# Substitutions at a nanobody interface with a Pvc16 domain protein

The target is a Pvc16 N-terminal domain-containing protein, possibly represented here by a single domain. The site spans one face of a helix, a short stretch of strand and several loops, one of which presents adjacent proline and phenylalanine rings.

Target sequence: MKTAIRDCSGSLRALIERELQDDVDLSPYFDPFDPSPDAIGTMIVTLNNPEELAETDHEGVSLWLYLVERDAETLNQPPRRIARDRLLRRPLPLRLHYLVTPQVNHKTREQAGELEQLILGKVLQLFHDEASLSGARLVNTLSGQPLEFFVRLEPLSLEQITRVWEALDRPYQLCVSYEVSVVPIDSAAEAAMIVPVDVSMPETGVARALEDA

Starting binder, a 124-residue nanobody: QVQLQESGGGLVQAGGSLRLSCAASGRSISRQNMGWFRQAPGKEREFVATVKGTDGSTVYADFVKGRFTLSRDNAKNMVYLQMNSLKPEDTAVYYCGAGSPYYDDFEPQYINYWGQGTQVTVSS

Predicted starting complex, target first:
Amino acid sequence: MKTAIRDCSGSLRALIERELQDDVDLSPYFDPFDPSPDAIGTMIVTLNNPEELAETDHEGVSLWLYLVERDAETLNQPPRRIARDRLLRRPLPLRLHYLVTPQVNHKTREQAGELEQLILGKVLQLFHDEASLSGARLVNTLSGQPLEFFVRLEPLSLEQITRVWEALDRPYQLCVSYEVSVVPIDSAAEAAMIVPVDVSMPETGVARALEDA
Amino acid sequence: QVQLQESGGGLVQAGGSLRLSCAASGRSISRQNMGWFRQAPGKEREFVATVKGTDGSTVYADFVKGRFTLSRDNAKNMVYLQMNSLKPEDTAVYYCGAGSPYYDDFEPQYINYWGQGTQVTVSS
């Protein structure tokens, strides 16, 4: 479905936000429902890139989808047969690359760098402890789908990181990169018609329910 | 933790009115973005209206502007949606949502707490 990228991003954003809000040390910064007075819980988790977040008055985490890549390992899977005269196109398999960048205002907060490291450490802990996105972690059109995406920390070189930050036209900030795989884009085309072969087939021999995507 | 409970849905004829209520418990919602979304079968959840926690301003989706009125009662920890001049296309499950006032947009992905929903059915 065409919403898969958007809702994968939304699922990751919501998961990271929830874990930061629930952490005993970070909840004062991320839980806006805290009854304490004066600007508690002001930090956000946004899909905006680091430059866009820095242009606002907000602090928190940028979860930026910076590269969409076709997954070569699942290429060339044949169309799935769904009826005697019908074939279904396989989904386009994607790997999504997200840059996770904590952004704390260094002019207004004491020890902002330590807080950025603590935020990043929590995100690393989250995905080390559970390296998948499935079930209750999926939102919107992905919710209730039998889908599972794997979240992997990427070993970006200094050269690769520098190129990403050059594209942002911003000074480098402490960040990590995650790959999410395999995110499917389903075909919008109806199942392709096929001409039945000139060999007799039992009426029930081919037509099974093919439910998986 | 916040719990949200919608009420006031039901069956109504076209041109009629309903008042939806959202009761919040657990935490105060006085500083939060509060609002309503709706979902028809087979469709995505869509924005209806919000009242912002930062300044109390209201924003309405174009398809309901002038017909629906959102209000907040902080003393009762309640949000209301007065729906007038209802049309059959307003038929949906209506969800109350609560989210951080620090996001610029009130979209489903930024909602921290959802109610279970209340059915509104508008017959022609």
């Amino acid at each position: 479905m065409k919403t898969a990228i958007r809702d994968c991003s939304g699922s990751l954003r919501a998961l990271i936000e929830r874990e930061l809000q629930d952490d005993v040390d970070l909840s004062p910064y991320f839980d806006p429902f805290d009854p304490s007075p004066d600007a508690i819980g002001t930090m956000i988790v946004t899909l905006n890139n680091p430059e866009e977040l820095a242009e606002t008055d907000h602090e928190g985490v940028s979860l930026w989808l910076y590269l969409v890549e076709r997954d070569a390992e699942t290429l060339n899977q044949p169309p799935r047969r769904i009826a005697r005269d019908r074939l279904l196109r396989r989904p386009l398999p994607l790997r999504l690359h997200y840059l996770v960048t904590p952004q704390v205002n260094h002019k207004t907060r004491e020890q902002a760098g330590e807080l950025e490291q603590l935020i990043l450490g929590k995100v690393l802990q989250l995905f080390h402890d559970e390296a998948s996105l499935s079930g209750a972690r999926l939102v919107n059109t992905l919710s209730g789908q039998p889908l599972e995406f794997f979240v992997r920390l990427e070993p970006l070189s200094l050269e690769q990181i520098t190129r990403v930050w050059e594209a942002l036209d911003r000074p480098y900030q402490l960040c990590v990169s995650y790959e999410v795989s395999v995110v499917p884009i389903d075909s919008a085309a109806e199942a392709a018609m096929i001409v039945p072969v000139d060999v007799s087939m039992p009426e029930t021999g081919v037509a099974r329910a093919l439910e998986d995507a | 933790q916040v719990q949200l409970q919608e009420s006031g849905g039901g069956l109504v004829q076209a041109g009629g009115s309903l008042r939806l209520s959202c009761a919040a418990s657990g935490r105060s919602i006085s500083r939060q973005n509060m609002g309503w979304f709706r979902q028809a079968p087979g469709k995505e959840r869509e924005f209806v209206a919000t009242v912002k926690g930062t300044d109390g301003s209201t924003v309405y989706a174009d398809f309901v502007k002038g017909r629906f009125t959102l209000s907040r009662d902080n003393a009762k920890n309640m949000v209301y949606l007065q729906m007038n001049s209802l049309k059959p296309e307003d038929t949906a499950v209506y969800y109350c949502g609560a989210g951080s006032p620090y996001y610029d947009d009130f979209e489903p992905q930024y909602i921290n707490y959802w109610g279970q929903g209340t059915q509104v059915t508008v017959s022609s």

Numbering runs sequentially along each chain and follows no antibody scheme. All structures and outcomes are computed predictions, untested by experiment. Each mutant is built from and compared with the current lead, the best design so far.

## CDR3 against the helix and strand

With Y102R and Y113W, predicted affinity falls far below that of the starting design. Binder Y102 originally rests against target G41, T42 and H58, and binder Y113 against target F33. Arginine trades an aromatic ring for a flexible, charged chain, while tryptophan needs more room. Either could spoil the fit, but the mutant has no reliable bound structure to show which.

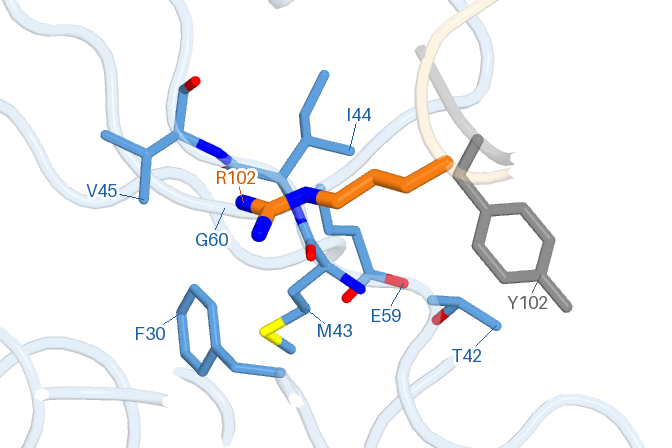
Y102R overlaid on the starting pose near target T42, I44 and E59, with the old side chain gray, the new one orange and target residues blue. These views use one predicted model apiece and draw its polar contacts as dashes; the text goes by what most predictions agree on, which may be fewer bonds.

The S100M and Y103S mutant is a heavy loser in modelled binding. In the current lead, binder S100 meets target P32. Binder Y103 lies against target E17 and I44 and hydrogen-bonds to R13, E17 and the V45 backbone. Serine is probably too short to span these partners, and methionine may crowd the proline, although the new contacts are uncertain.

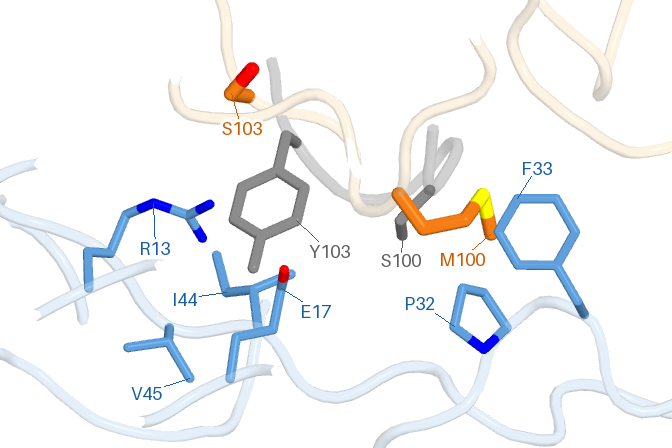
Y103S and S100M overlaid on the starting pose, with target R13, E17, P32 and I44.

If Y102V and Y103F are introduced, binding is expected to be severely impaired. Phenylalanine keeps the ring at binder position 103 but lacks the hydroxyl for side-chain hydrogen bonds, and valine offers less surface to target G41, T42 and H58. No dependable pose emerges, and the two effects cannot be separated.

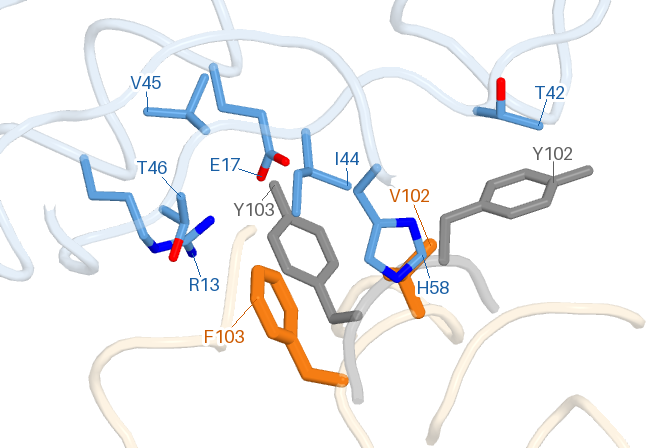
Y102V and Y103F beside target R13, E17, T42 and H58.

Modelling Y103M, Q109Y and Y113I suggests much poorer binding. Methionine cannot reproduce the polar bonds of a tyrosine hydroxyl, and isoleucine removes a ring from beside target F33. Binder Q109 bonds to target R13 through its backbone, which tyrosine could do in principle, but the mutant's placement is too uncertain to tell.

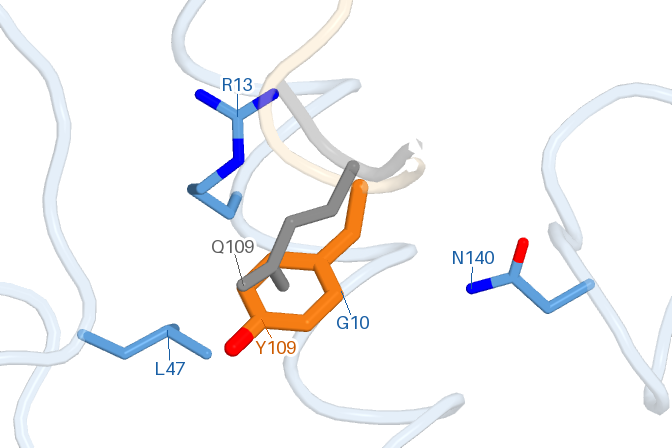
Q109Y with target G10, R13, L47 and N140.

With Y102K, Y103I and N112Y, predicted binding drops sharply. Besides losing both neighbouring tyrosines, the binder gives up N112, whose small amide hydrogen-bonds to target E17 and Q21 next to F33. A bulky ring may fit poorly there, though no credible complex is available to confirm this.

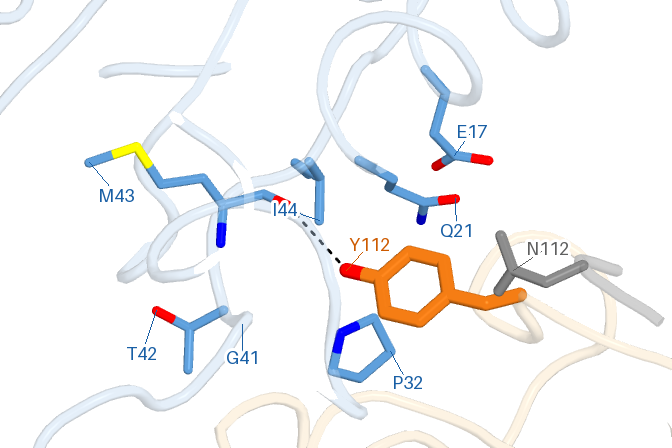
N112Y with target E17, Q21 and P32.

## CDR1 and CDR2 away from the contact surface

Following M34V and T54S, computed affinity increases, and this mutant becomes the current lead. Neither binder position touches the target consistently, before or after. Elsewhere, binder Q109 gains a hydrogen bond to target R13. The substitutions may act indirectly by adjusting how the loops sit, but their own contacts do not explain the gain.

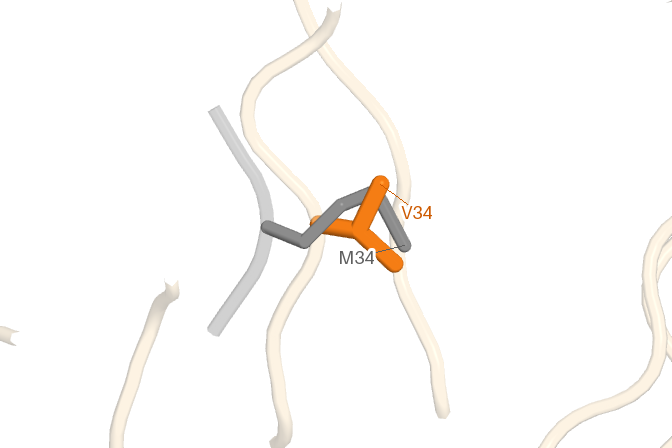
M34V, with no target residue near enough to be drawn.

## Contacts around target P32, F33 and R13

The N112H and Y113F mutant loses to the current lead in predicted binding. Both new side chains still lie against target F33, but the hydrogen bond from binder position 112 to target Q21 disappears, as does the bond that binder Q109 had gained to target R13. Preserved packing apparently does not make up for these polar contacts.

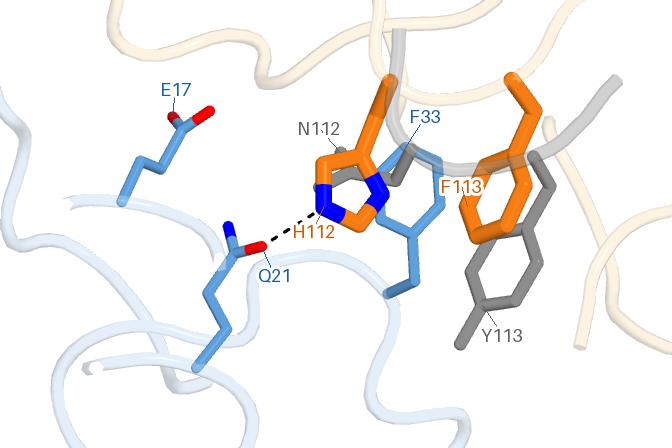
N112H and Y113F beside target E17, Q21 and F33.

Introducing R31S, P101L and Q109V is predicted to impair binding greatly. In the current lead, binder R31 only grazes target I40, binder P101 sits against target P32, and binder Q109 contacts target G10 and R13. Leucine may loosen a turn that proline holds rigid, and valine has no side-chain hydrogen-bonding group. The resulting contacts cannot be assigned reliably.

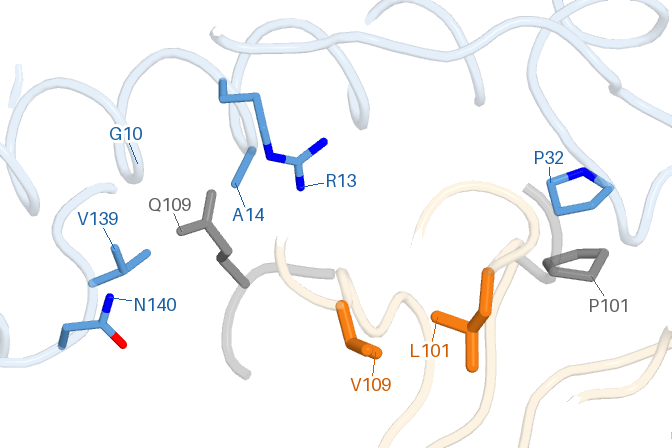
Q109V and P101L overlaid on the earlier pose, with target G10, R13 and P32.

Calculations on Y102L and N112S point to far weaker binding. Leucine is hydrophobic but lacks the flat face that binder Y102 presents to target G41, T42 and H58, while serine may fall short of target Q21. Without a trustworthy pose, both explanations remain tentative.

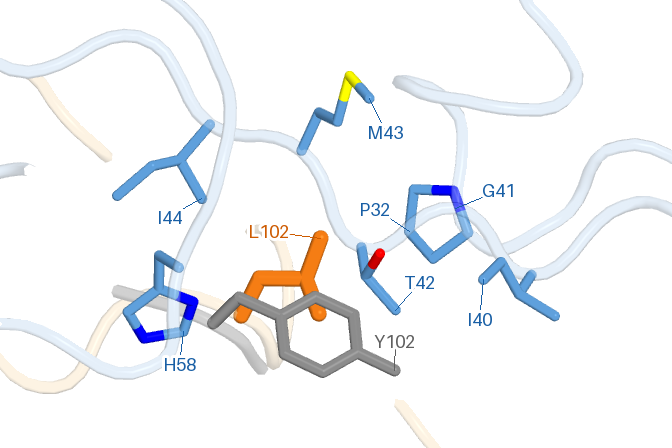
Y102L near target G41, T42 and H58.

With Q32Y and Q109F, modelled binding goes down steeply. Binder Q32 contacts target P32 and F33 and hydrogen-bonds to the P32 backbone, while binder Q109 lies against the target helix at G10. Large rings could crowd either location, and the mutant finds no well-defined position on the target.

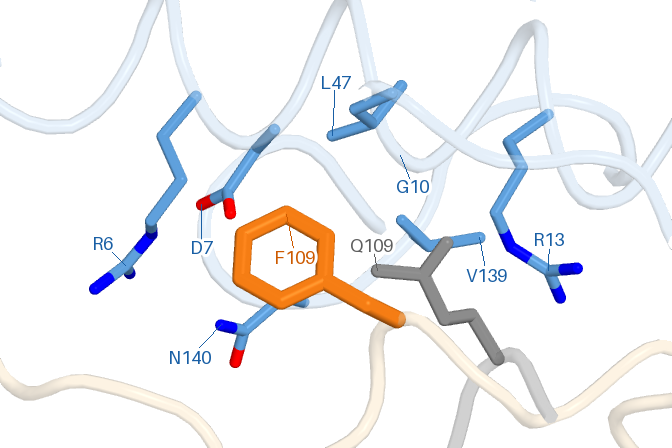
Q109F among target G10, R13, V139 and N140.

Predicted affinity after S100G, Y102T and Y110F is far lower than that of the current lead. Glycine removes the side chain beside target P32 and adds flexibility, and threonine removes the ring beside target H58. Phenylalanine could plausibly keep the packing of binder Y110 against target R13, but the bound arrangement is unresolved.

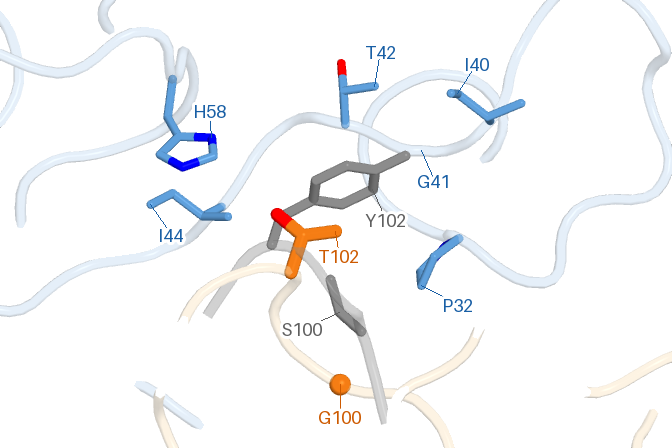
Y102T and S100G overlaid on the earlier pose, with target P32, G41, T42 and H58.

The Q32L, P108A and Q109S mutant is a winner in predicted binding and becomes the current lead. Binder L32 gives up the contacts with target P32 but stays against F33, a suitable partner for an aliphatic chain. Binder S109 keeps the backbone bond to target R13, loses the side-chain bond, and rests against V139 instead of G10. Binder A108, like the proline before it, only brushes target N140.

Nearby, binder E107 gains a hydrogen bond to target N140 while approaching the like-charged target D7, and binder A98 loses contact with target F33. The smaller residues may let CDR3 settle toward the target's V139 loop, but no single substitution can be credited.

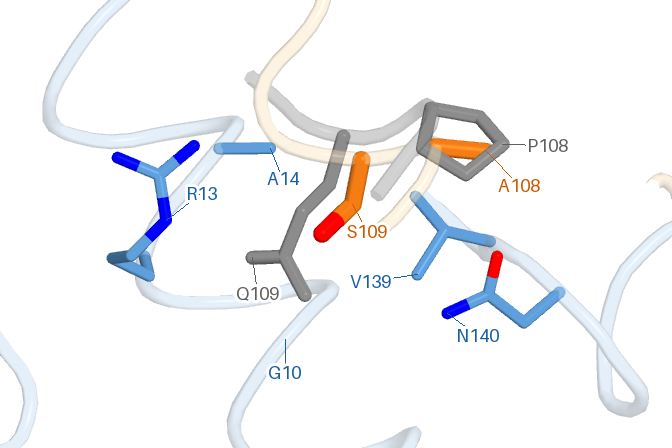
Q109S and P108A with target R13, V139 and N140.

## The CDR3 segment facing target E17 and I44

If P101L and Y103V are added, the expected result is a major loss of binding. The substitutions remove the proline that meets target P32 and the tyrosine that links target R13 and E17 to I44 and V45. Valine probably cannot bridge helix and strand, and no convincing complex is obtained.

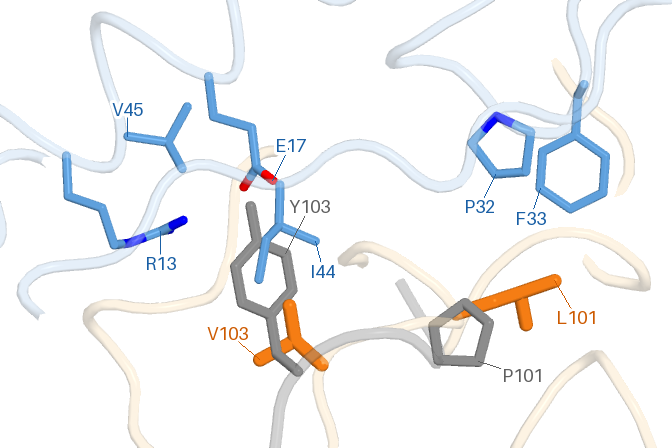
Y103V and P101L near target R13, E17, P32 and I44.

Modelling G99L and Y103I indicates much poorer binding. Binder G99 makes only glancing contact with target F33, and leucine there might strain the loop. Isoleucine offers hydrophobic surface to target I44 but no side-chain hydrogen bonds for R13 or E17. Where the new side chains lie is uncertain.

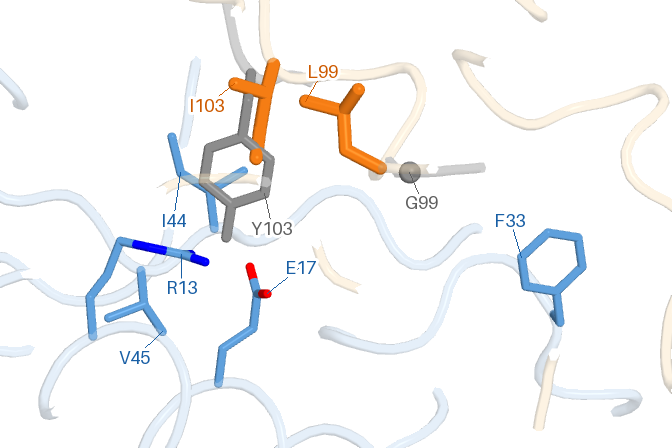
Y103I and G99L with target R13, E17, F33 and I44.

With Y103G and N112G, computed binding falls a long way. The binder loses side chains that hydrogen-bond along the target helix at R13, E17 and Q21, and it cannot be placed with confidence. The glycines probably also make CDR3 more costly to order on binding.

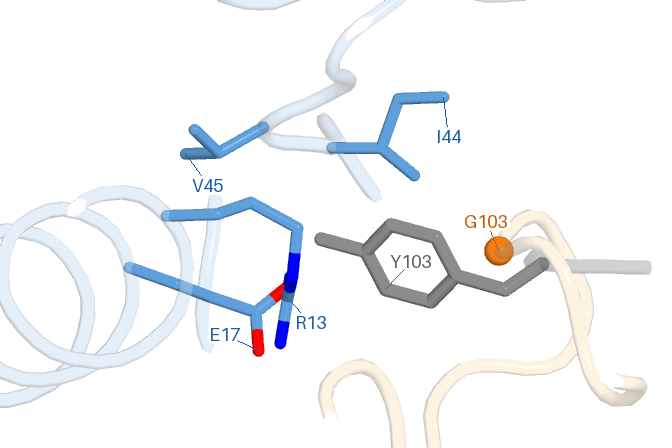
Y103G with target R13, E17, I44 and V45.

## CDR1 beside target F33

Following L32I and D105E, predicted affinity rises above that of the current lead, and both substitutions are kept. Binder I32 contacts target F33 as leucine does, and binder position 105 has no lasting target contact in either form. Binder E107 is no longer close to target D7, while binder R27 loses its hydrogen bond to the target F33 backbone. Reduced charge repulsion may contribute, but the contacts of the substituted residues do not explain the improvement.

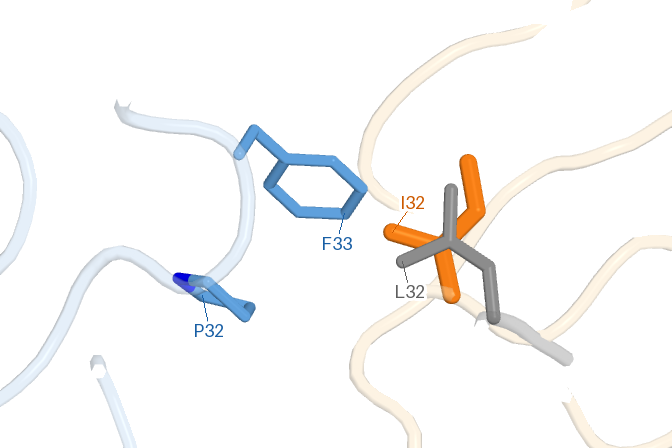
L32I beside target P32 and F33.

## The whole interface

This last mutant is the best design overall, with far better predicted binding than the start and a confidently modelled interface. It carries Q32I, M34V, T54S, D105E, P108A and Q109S.

Final sequence: QVQLQESGGGLVQAGGSLRLSCAASGRSISRINVGWFRQAPGKEREFVATVKGSDGSTVYADFVKGRFTLSRDNAKNMVYLQMNSLKPEDTAVYYCGAGSPYYDEFEASYINYWGQGTQVTVSS

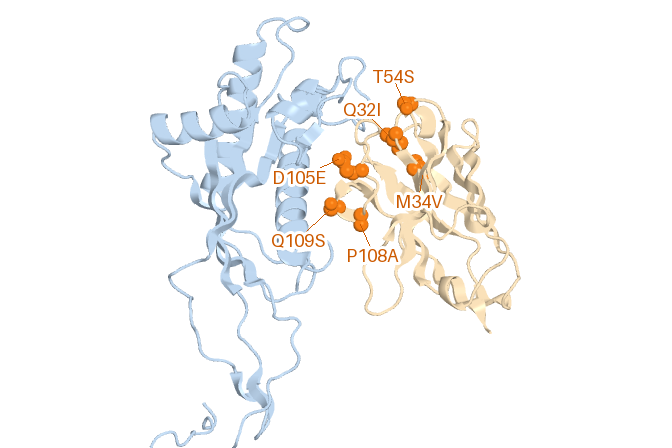
The final complex, with the target pale blue, the binder pale orange and side chains that differ from the start as orange spheres.

The predictions favor tyrosine at binder positions 102 and 103. The first lays its ring against target P32, G41, T42 and H58, and the second combines packing against target I44 with hydrogen bonds to R13, E17 and the V45 backbone. Every mutant replacing either fares far worse, although each also carries another substitution.

Around target F33, the favored binder supplies V2, R27, Y113 and a medium-sized aliphatic residue at position 32. It also keeps a rigid P101 against target P32, Y110 against target R13, and the compact amide of N112 within reach of target E17 and Q21. A polar residue at binder position 109, serine in the best design, suits the space by target R13 and V139, with binder E107 bonding to target N140.

The predictions argue against removing the paired tyrosines or replacing binder P101 and N112, and, more tentatively, against an aromatic ring at position 32 or aromatic and hydrophobic residues at 109. They favor modest changes around an intact core of aromatic packing and hydrogen bonds.